# Single and Paired Replacements in a Helical Minibinder Against a PtsN-like Protein

The target is a putative PTS IIA-like nitrogen-regulatory protein, PtsN, from Verrucomicrobiota.

Target sequence: MITIADLLRPDHIALQTRAKDPKSAIDEVAGLLKSVPAVLDFQALLKGVQSSAPCLPEPGGGFALCIPHTRGECVNEMVMSVGRSEAGIVFPNVELPVRYVFCIAVPRALAADYLRIVGLLARVFKDRTSEAELRAATTGTEFVDLLSRREAKL

Starting binder, the first baseline: SQDKYFFLFLYYIVSEIAEEFEDENDEKTRKMKSQLDKFKKQAGGNPSAVDEAYDELLEFLSN

Every structure and every binding outcome described here was computed by a prediction model, and none was measured in an assay.

1. The D55E/L61P variant showed strongly reduced predicted binding to the target. Both positions are in the binder's helix 3. In the baseline, D55 formed a salt bridge with the target's R123, and L61 rested against the target's A112 and L115. With both replacements, the model no longer settled on a reliable binding arrangement. Proline fits poorly inside a helix, so L61P may have been the more disruptive change, but the pair was not separated. The baseline stayed as it was.

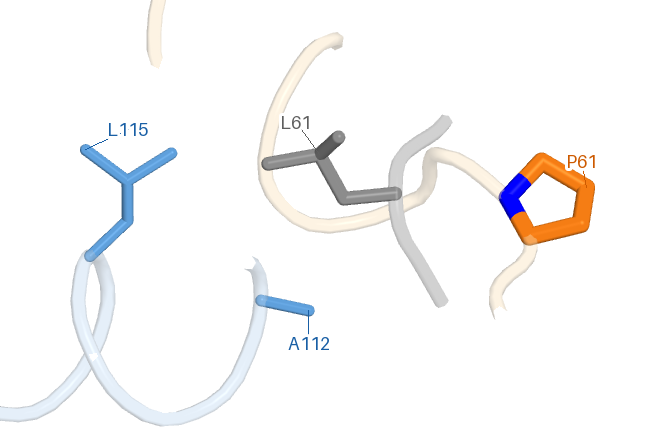
L61P with the target's A112 and L115, the variant laid onto the baseline's pose; the old side chain is gray, the new one orange and the target's residues blue. Throughout, dashed lines are the polar contacts of just the one model drawn; some don't hold up in repeat predictions, and the text doesn't count them.

2. Predicted binding to the target under I17V was improved. Position 17 is in helix 1, where both the old isoleucine and the new valine touched the target's R71, Y114 and L115. Elsewhere, the binder's I13 gained contact with the target's V118, while its Y54 lost a hydrogen bond to the backbone of R116 and its contact with R123. Valine is slightly smaller and equally greasy, so it may simply have fitted better, though the contacts do not settle the matter. I17V was carried forward into the new baseline.

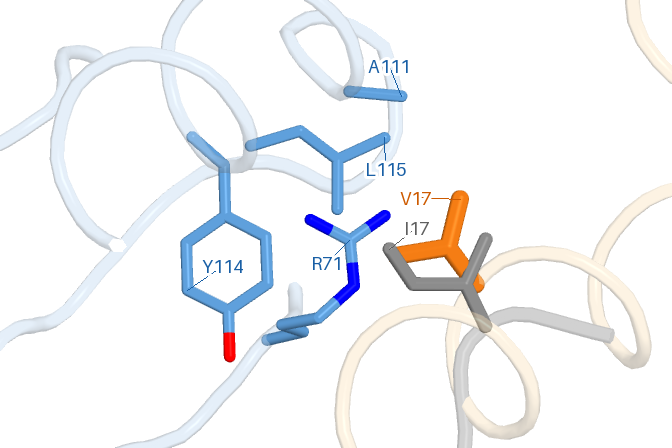
I17V with the target's R71, A111, Y114 and L115.

3. Predicted binding change for Y5L/L10I: essentially none. Both positions are in helix 1. Y5 had leaned on the target's P57, and L5 did the same. L10 had only grazed the target's A122, and I10 grazed A122 and G119. The binder's F9 also picked up contact with the target's C55. One greasy side chain replaced another at both sites, which may be why so little changed. The baseline was kept without these replacements.

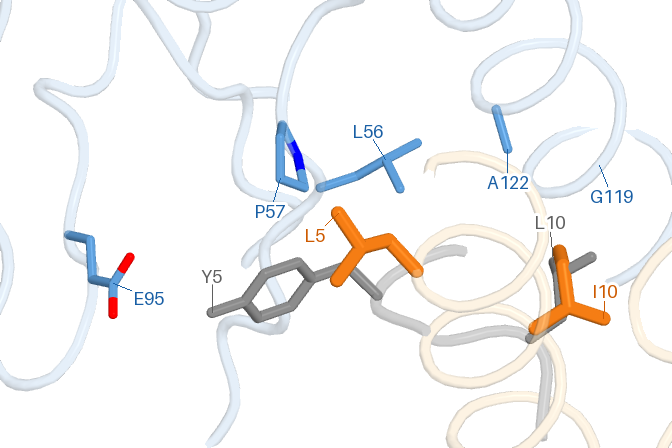
Y5L and L10I with the target's L56, P57, E95, G119 and A122.

4. The E16T/L57I variant bound the target much worse, by prediction. In helix 1, E16 had hydrogen-bonded to the target's H69; T16 lost that bond and instead used its backbone to bond to the target's R71. In helix 3, residue 57 merely skimmed the target's L115 before and after. The binder's Y12 also lost its hydrogen bond to the target's S52, and E20 lost its packing against R108. Threonine is shorter and uncharged, so it probably replaced glutamate poorly beside these basic residues, although L57I was not tested alone. Neither replacement was kept.

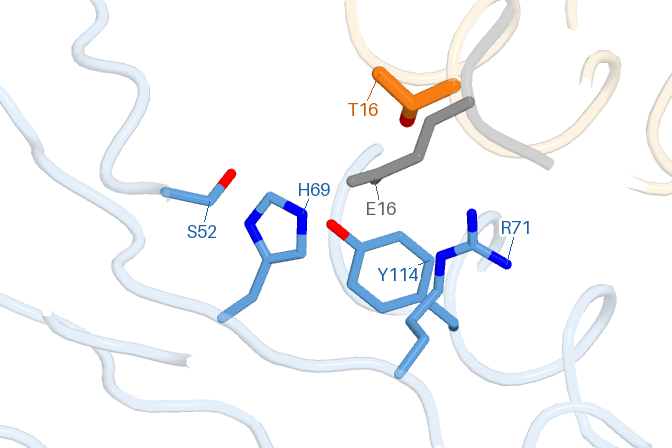
E16T with the target's S52, H69, R71 and Y114.

5. F9I/Y12S vs. the baseline, predicted binding: advantage to the baseline. Both positions are in helix 1. F9 had filled a greasy pocket formed by the target's P54, L56, I67, V118 and A122; I9 kept the first three, added C55 and lost V118 and A122. Y12 had hydrogen-bonded to the target's S52 and lain against P54, whereas S12 only brushed P54. Both new side chains are smaller and lack an aromatic ring, which probably left the surface less well covered. The pair does not show which loss mattered more, and the baseline stood.

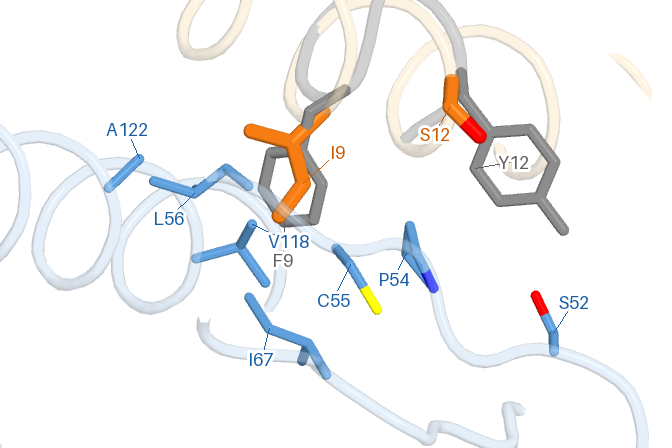
F9I and Y12S with the target's S52, P54, C55, L56, I67, V118 and A122.

6. The Y12G/L61I variant showed reduced predicted binding to the target. G12 has no side chain, so the hydrogen bond to the target's S52 and the contact with P54 both disappeared. In helix 3, I61 still met the target's L115 but lost A112. The binder's Y5 and F6 gained some contacts, while F9 lost A122, E20 lost its packing on R108, and D51 lost its backbone hydrogen bond to R123. Losing the tyrosine side chain is a likely contributor, but L61I came with it. The baseline was unchanged.

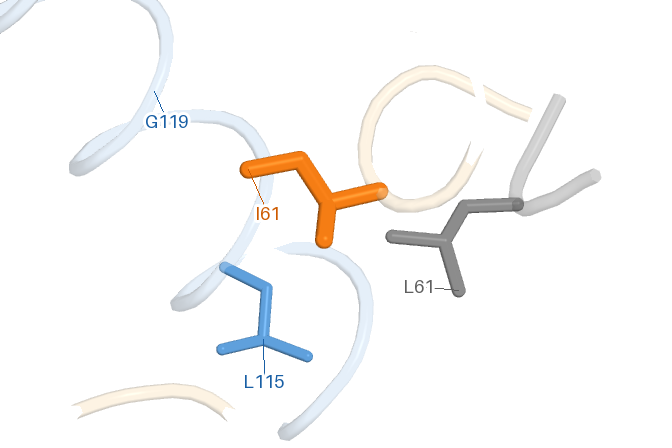
L61I with the target's L115 and G119, the old binder laid onto the new pose.

7. Predicted binding to the target under V17Q was impaired. This replacement revisited the position already changed from isoleucine to valine. Q17 gained a hydrogen bond to the target's R71 and touched A111, but it lost contact with Y114. Nearby, the binder's E16 formed a salt bridge with R71. Even with these polar gains, the variant fell behind, perhaps because a polar side chain is less at home beside Y114 and L115 than a greasy one. V17 was retained.

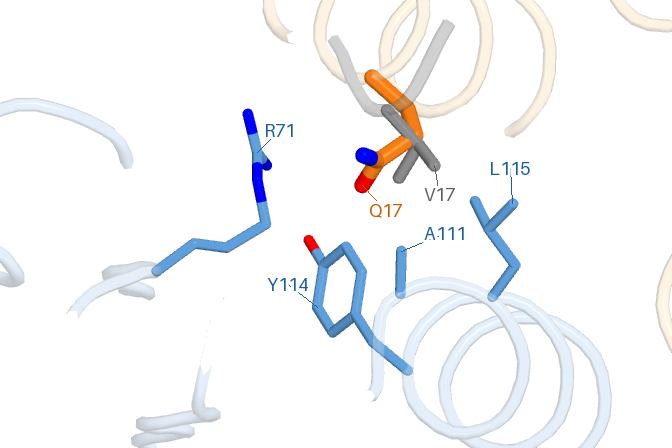
V17Q with the target's R71, A111, Y114 and L115.

8. Predicted binding change for E16R: a large decrease. E16 had hydrogen-bonded to the target's H69. With arginine there, no dependable arrangement of the two proteins emerged, so there are no new contacts to interpret. The replacement turned a negative charge positive close to the target's R71, and repulsion between like charges is a plausible cause. The baseline kept E16.

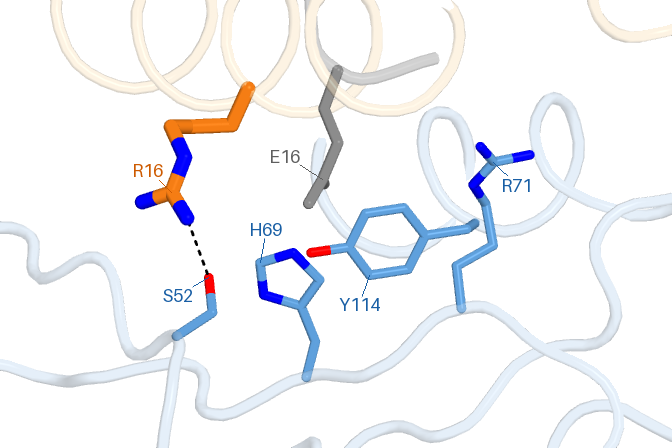
E16R with the target's S52, H69, R71 and Y114.

9. The F6W/L58R variant bound the target worse, by prediction. In helix 1, F6 had touched the target's L56, A122, R123 and K126; W6 kept all but K126. In helix 3, L58 had rested on the target's R116, and R58 reached both R116 and L115. The binder's D51 lost its backbone hydrogen bond to R123, while Y5 and F9 each gained a contact. Placing arginine next to the target's R116 brings two positive charges together, which may have hurt, but the two replacements were not separated. Neither was adopted.

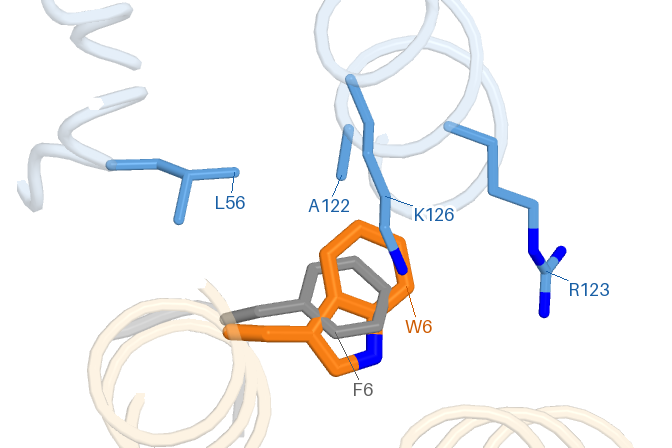
F6W with the target's L56, A122, R123 and K126.

10. Y54N vs. the baseline, predicted binding: a large advantage to the baseline. In helix 3, the side chain of Y54 had hydrogen-bonded to the backbone of the target's L115 and covered L115 and G119. N54 came only marginally close to K126. The binder's D51 lost both its backbone hydrogen bond and its salt bridge to R123, and new hydrogen bonds to R123 from L58 and S62 did not make up the difference. Asparagine is smaller and has no ring, so it probably could not fill tyrosine's place. Y54 stayed.

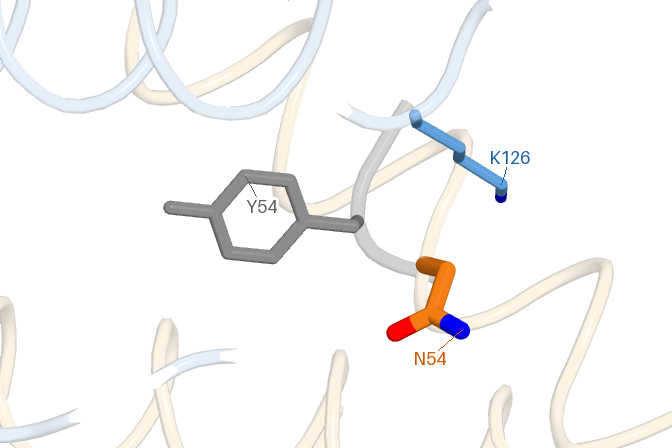
Y54N with the target's K126, the old binder laid onto the new pose.

11. The F9L variant showed strongly reduced predicted binding to the target. F9 had touched the target's P54, L56, I67, V118 and A122, and with leucine there the model gave no trustworthy pose. Leucine is also greasy, so greasiness alone was apparently not enough; the size and flat ring of phenylalanine may be what this pocket needs. F9 remained in the baseline.

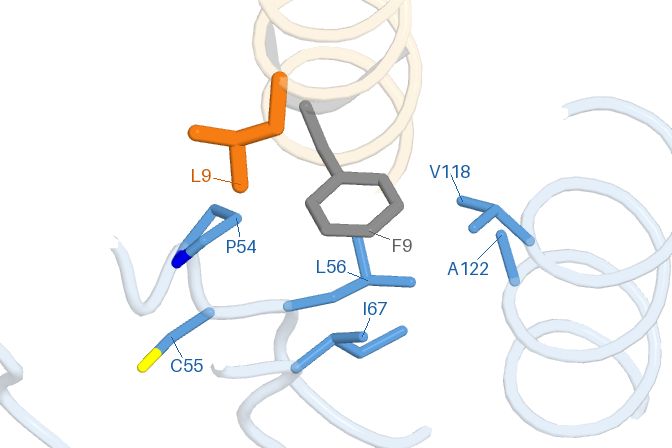
F9L with the target's P54, C55, L56, I67, V118 and A122, the variant laid onto the baseline's pose.

12. Predicted binding to the target under V14R was severely impaired. V14, in helix 1, had made only a glancing contact with the target's L115. R14 made no lasting contact, and the binder took up a different pose. So small a lost contact does not explain so large a drop. A long, charged side chain may have upset the binder's own packing, but the contacts cannot confirm this. V14 was kept.

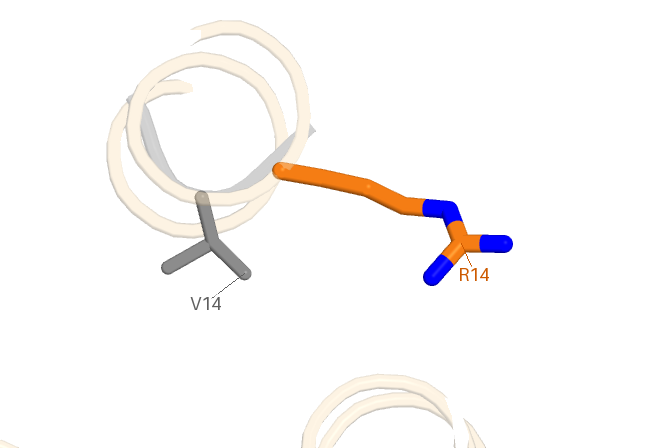
V14R, the old binder laid onto the new pose, with no target residue close enough to be drawn.

13. Predicted binding change for Y54E: a large decrease. This replacement removed the same tyrosine contacts with the target's L115 and G119 that Y54N had removed, and no credible pose resulted. Glutamate has no aromatic ring to cover those residues, which may explain the loss. The baseline again kept Y54.

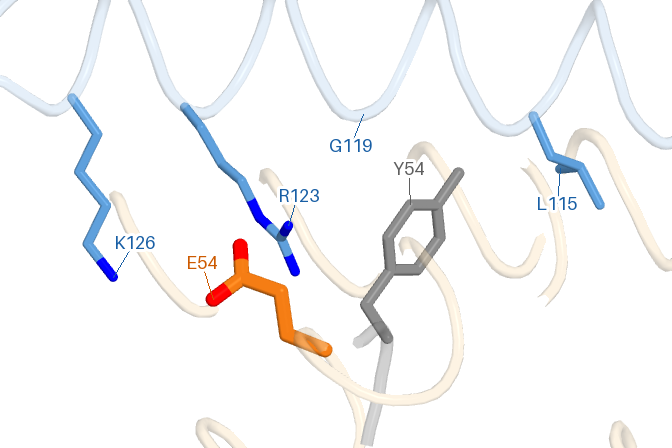
Y54E with the target's L115, G119, R123 and K126, the variant laid onto the baseline's pose.

14. The L36T variant bound the target worse, by prediction. L36, in helix 2, had lightly touched the target's L115, and T36 had no steady contact at all. Losing such a slight touch explains little by itself. Threonine is smaller and more polar, so the change may have weakened packing within the binder, though this is only a guess. L36 was kept.

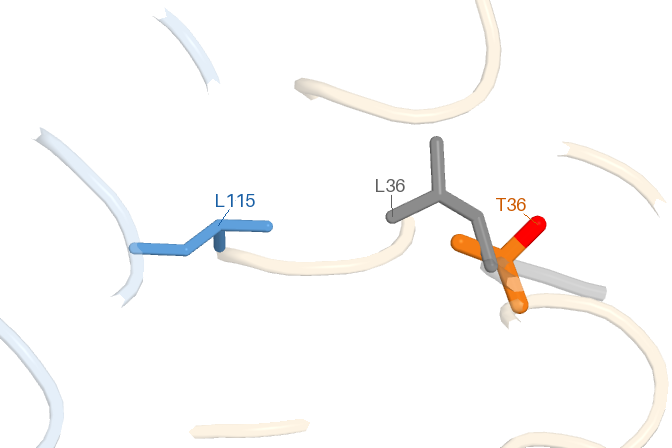
L36T with the target's L115.

15. L36F/Y54N vs. the baseline, predicted binding: a large advantage to the baseline. The pair combined a larger, aromatic side chain at position 36 with the asparagine already tried at position 54. No reliable pose was found. Y54N alone had already been predicted to cause a large loss, so this result says little about L36F. Neither replacement was kept.

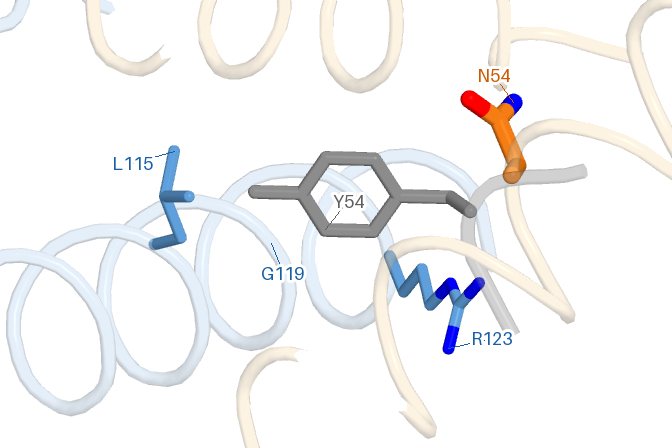
Y54N with the target's L115, G119 and R123, the variant laid onto the baseline's pose.

16. The Y54A variant showed reduced predicted binding to the target, a plain loss rather than a large one. A54 made no steady contact, so the hydrogen bond to the backbone of L115 and the cover over L115 and G119 were gone. The binder's D51 again lost its backbone hydrogen bond and salt bridge to R123, while Y5, F9 and L58 each gained a contact. Alanine is probably too small to replace tyrosine here. Y54 was retained.

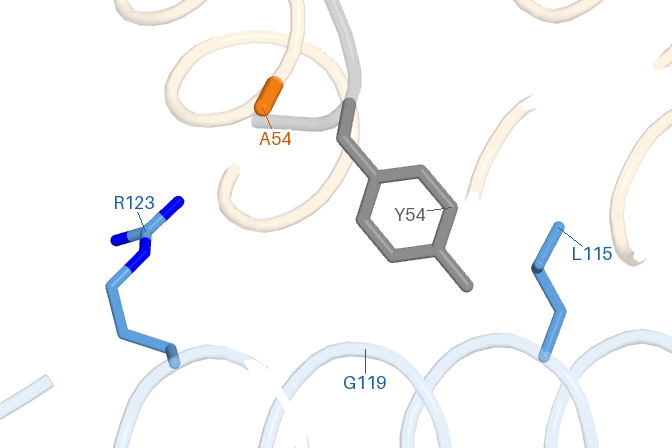
Y54A with the target's L115, G119 and R123.

17. Predicted binding to the target under Y5N/D51F was greatly improved. In helix 1, N5 still touched the target's P57, as Y5 had. In helix 3, D51 had used its backbone to hydrogen-bond to R123 and its side chain to form salt bridges with R123 and K126; F51 gave these up and lay against A122 and R123. The binder's F6 gained P59, and F9 exchanged A122 for C55. The greasy ring of F51 may suit A122 better than a charged side chain did, but neither replacement was tested alone. Both were carried forward.

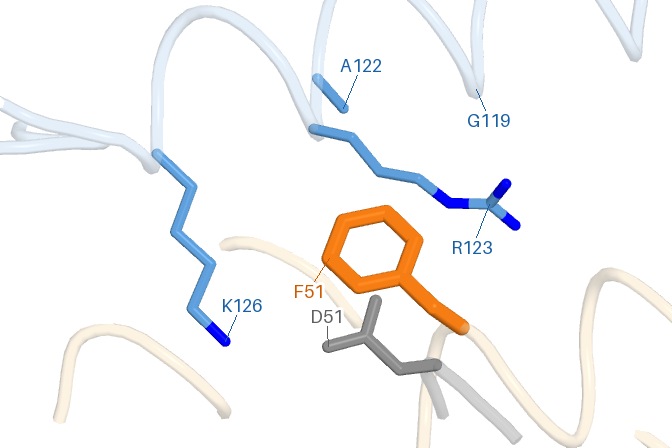
D51F with the target's G119, A122, R123 and K126.

The best design overall carried Y5N, I17V and D51F, and its predicted binding was far better than that of the starting binder.

Final binder: SQDKNFFLFLYYIVSEVAEEFEDENDEKTRKMKSQLDKFKKQAGGNPSAVFEAYDELLEFLSN

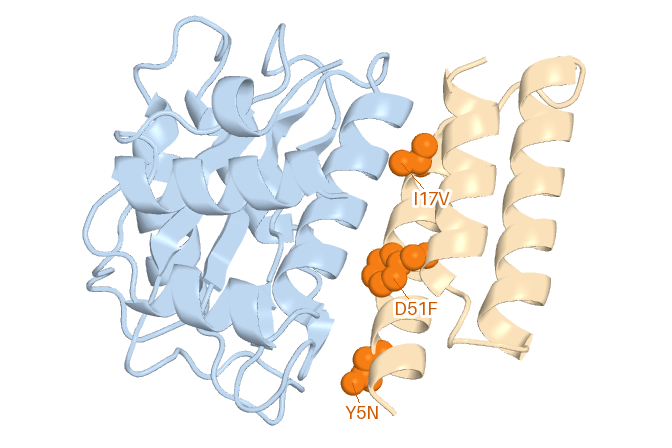
The whole final complex, with the target in pale blue, the binder in pale orange and the side chains that differ from the start as orange spheres.

What this target wants from a binder

The predictions favor a large aromatic side chain at binder position 9, set among the target's P54, C55, L56, I67 and V118; leucine there was predicted to be much worse, and isoleucine was worse in a pair. They also favor tyrosine at position 54, against the target's L115 and G119, since asparagine, glutamate and alanine all lost ground. Tyrosine at position 12, near S52 and P54, looks useful too, though its replacements were tested only in pairs.

Position 17 favors a compact, greasy side chain, with valine ahead of isoleucine and glutamine behind. Position 16 favors glutamate near the target's H69 and R71: arginine was much worse, and so was threonine, though in a pair. Phenylalanine at position 51 arrived with the largest predicted gain, but Y5N may share the credit. Position 5 seems tolerant, having kept its contact with P57 as tyrosine, leucine or asparagine.

The predictions advise against adding positive charge beside the target's basic residues, shrinking the key aromatics, or placing arginine at position 14. Proline at 61 and arginine at 58 also look risky, but each was tested only alongside another replacement.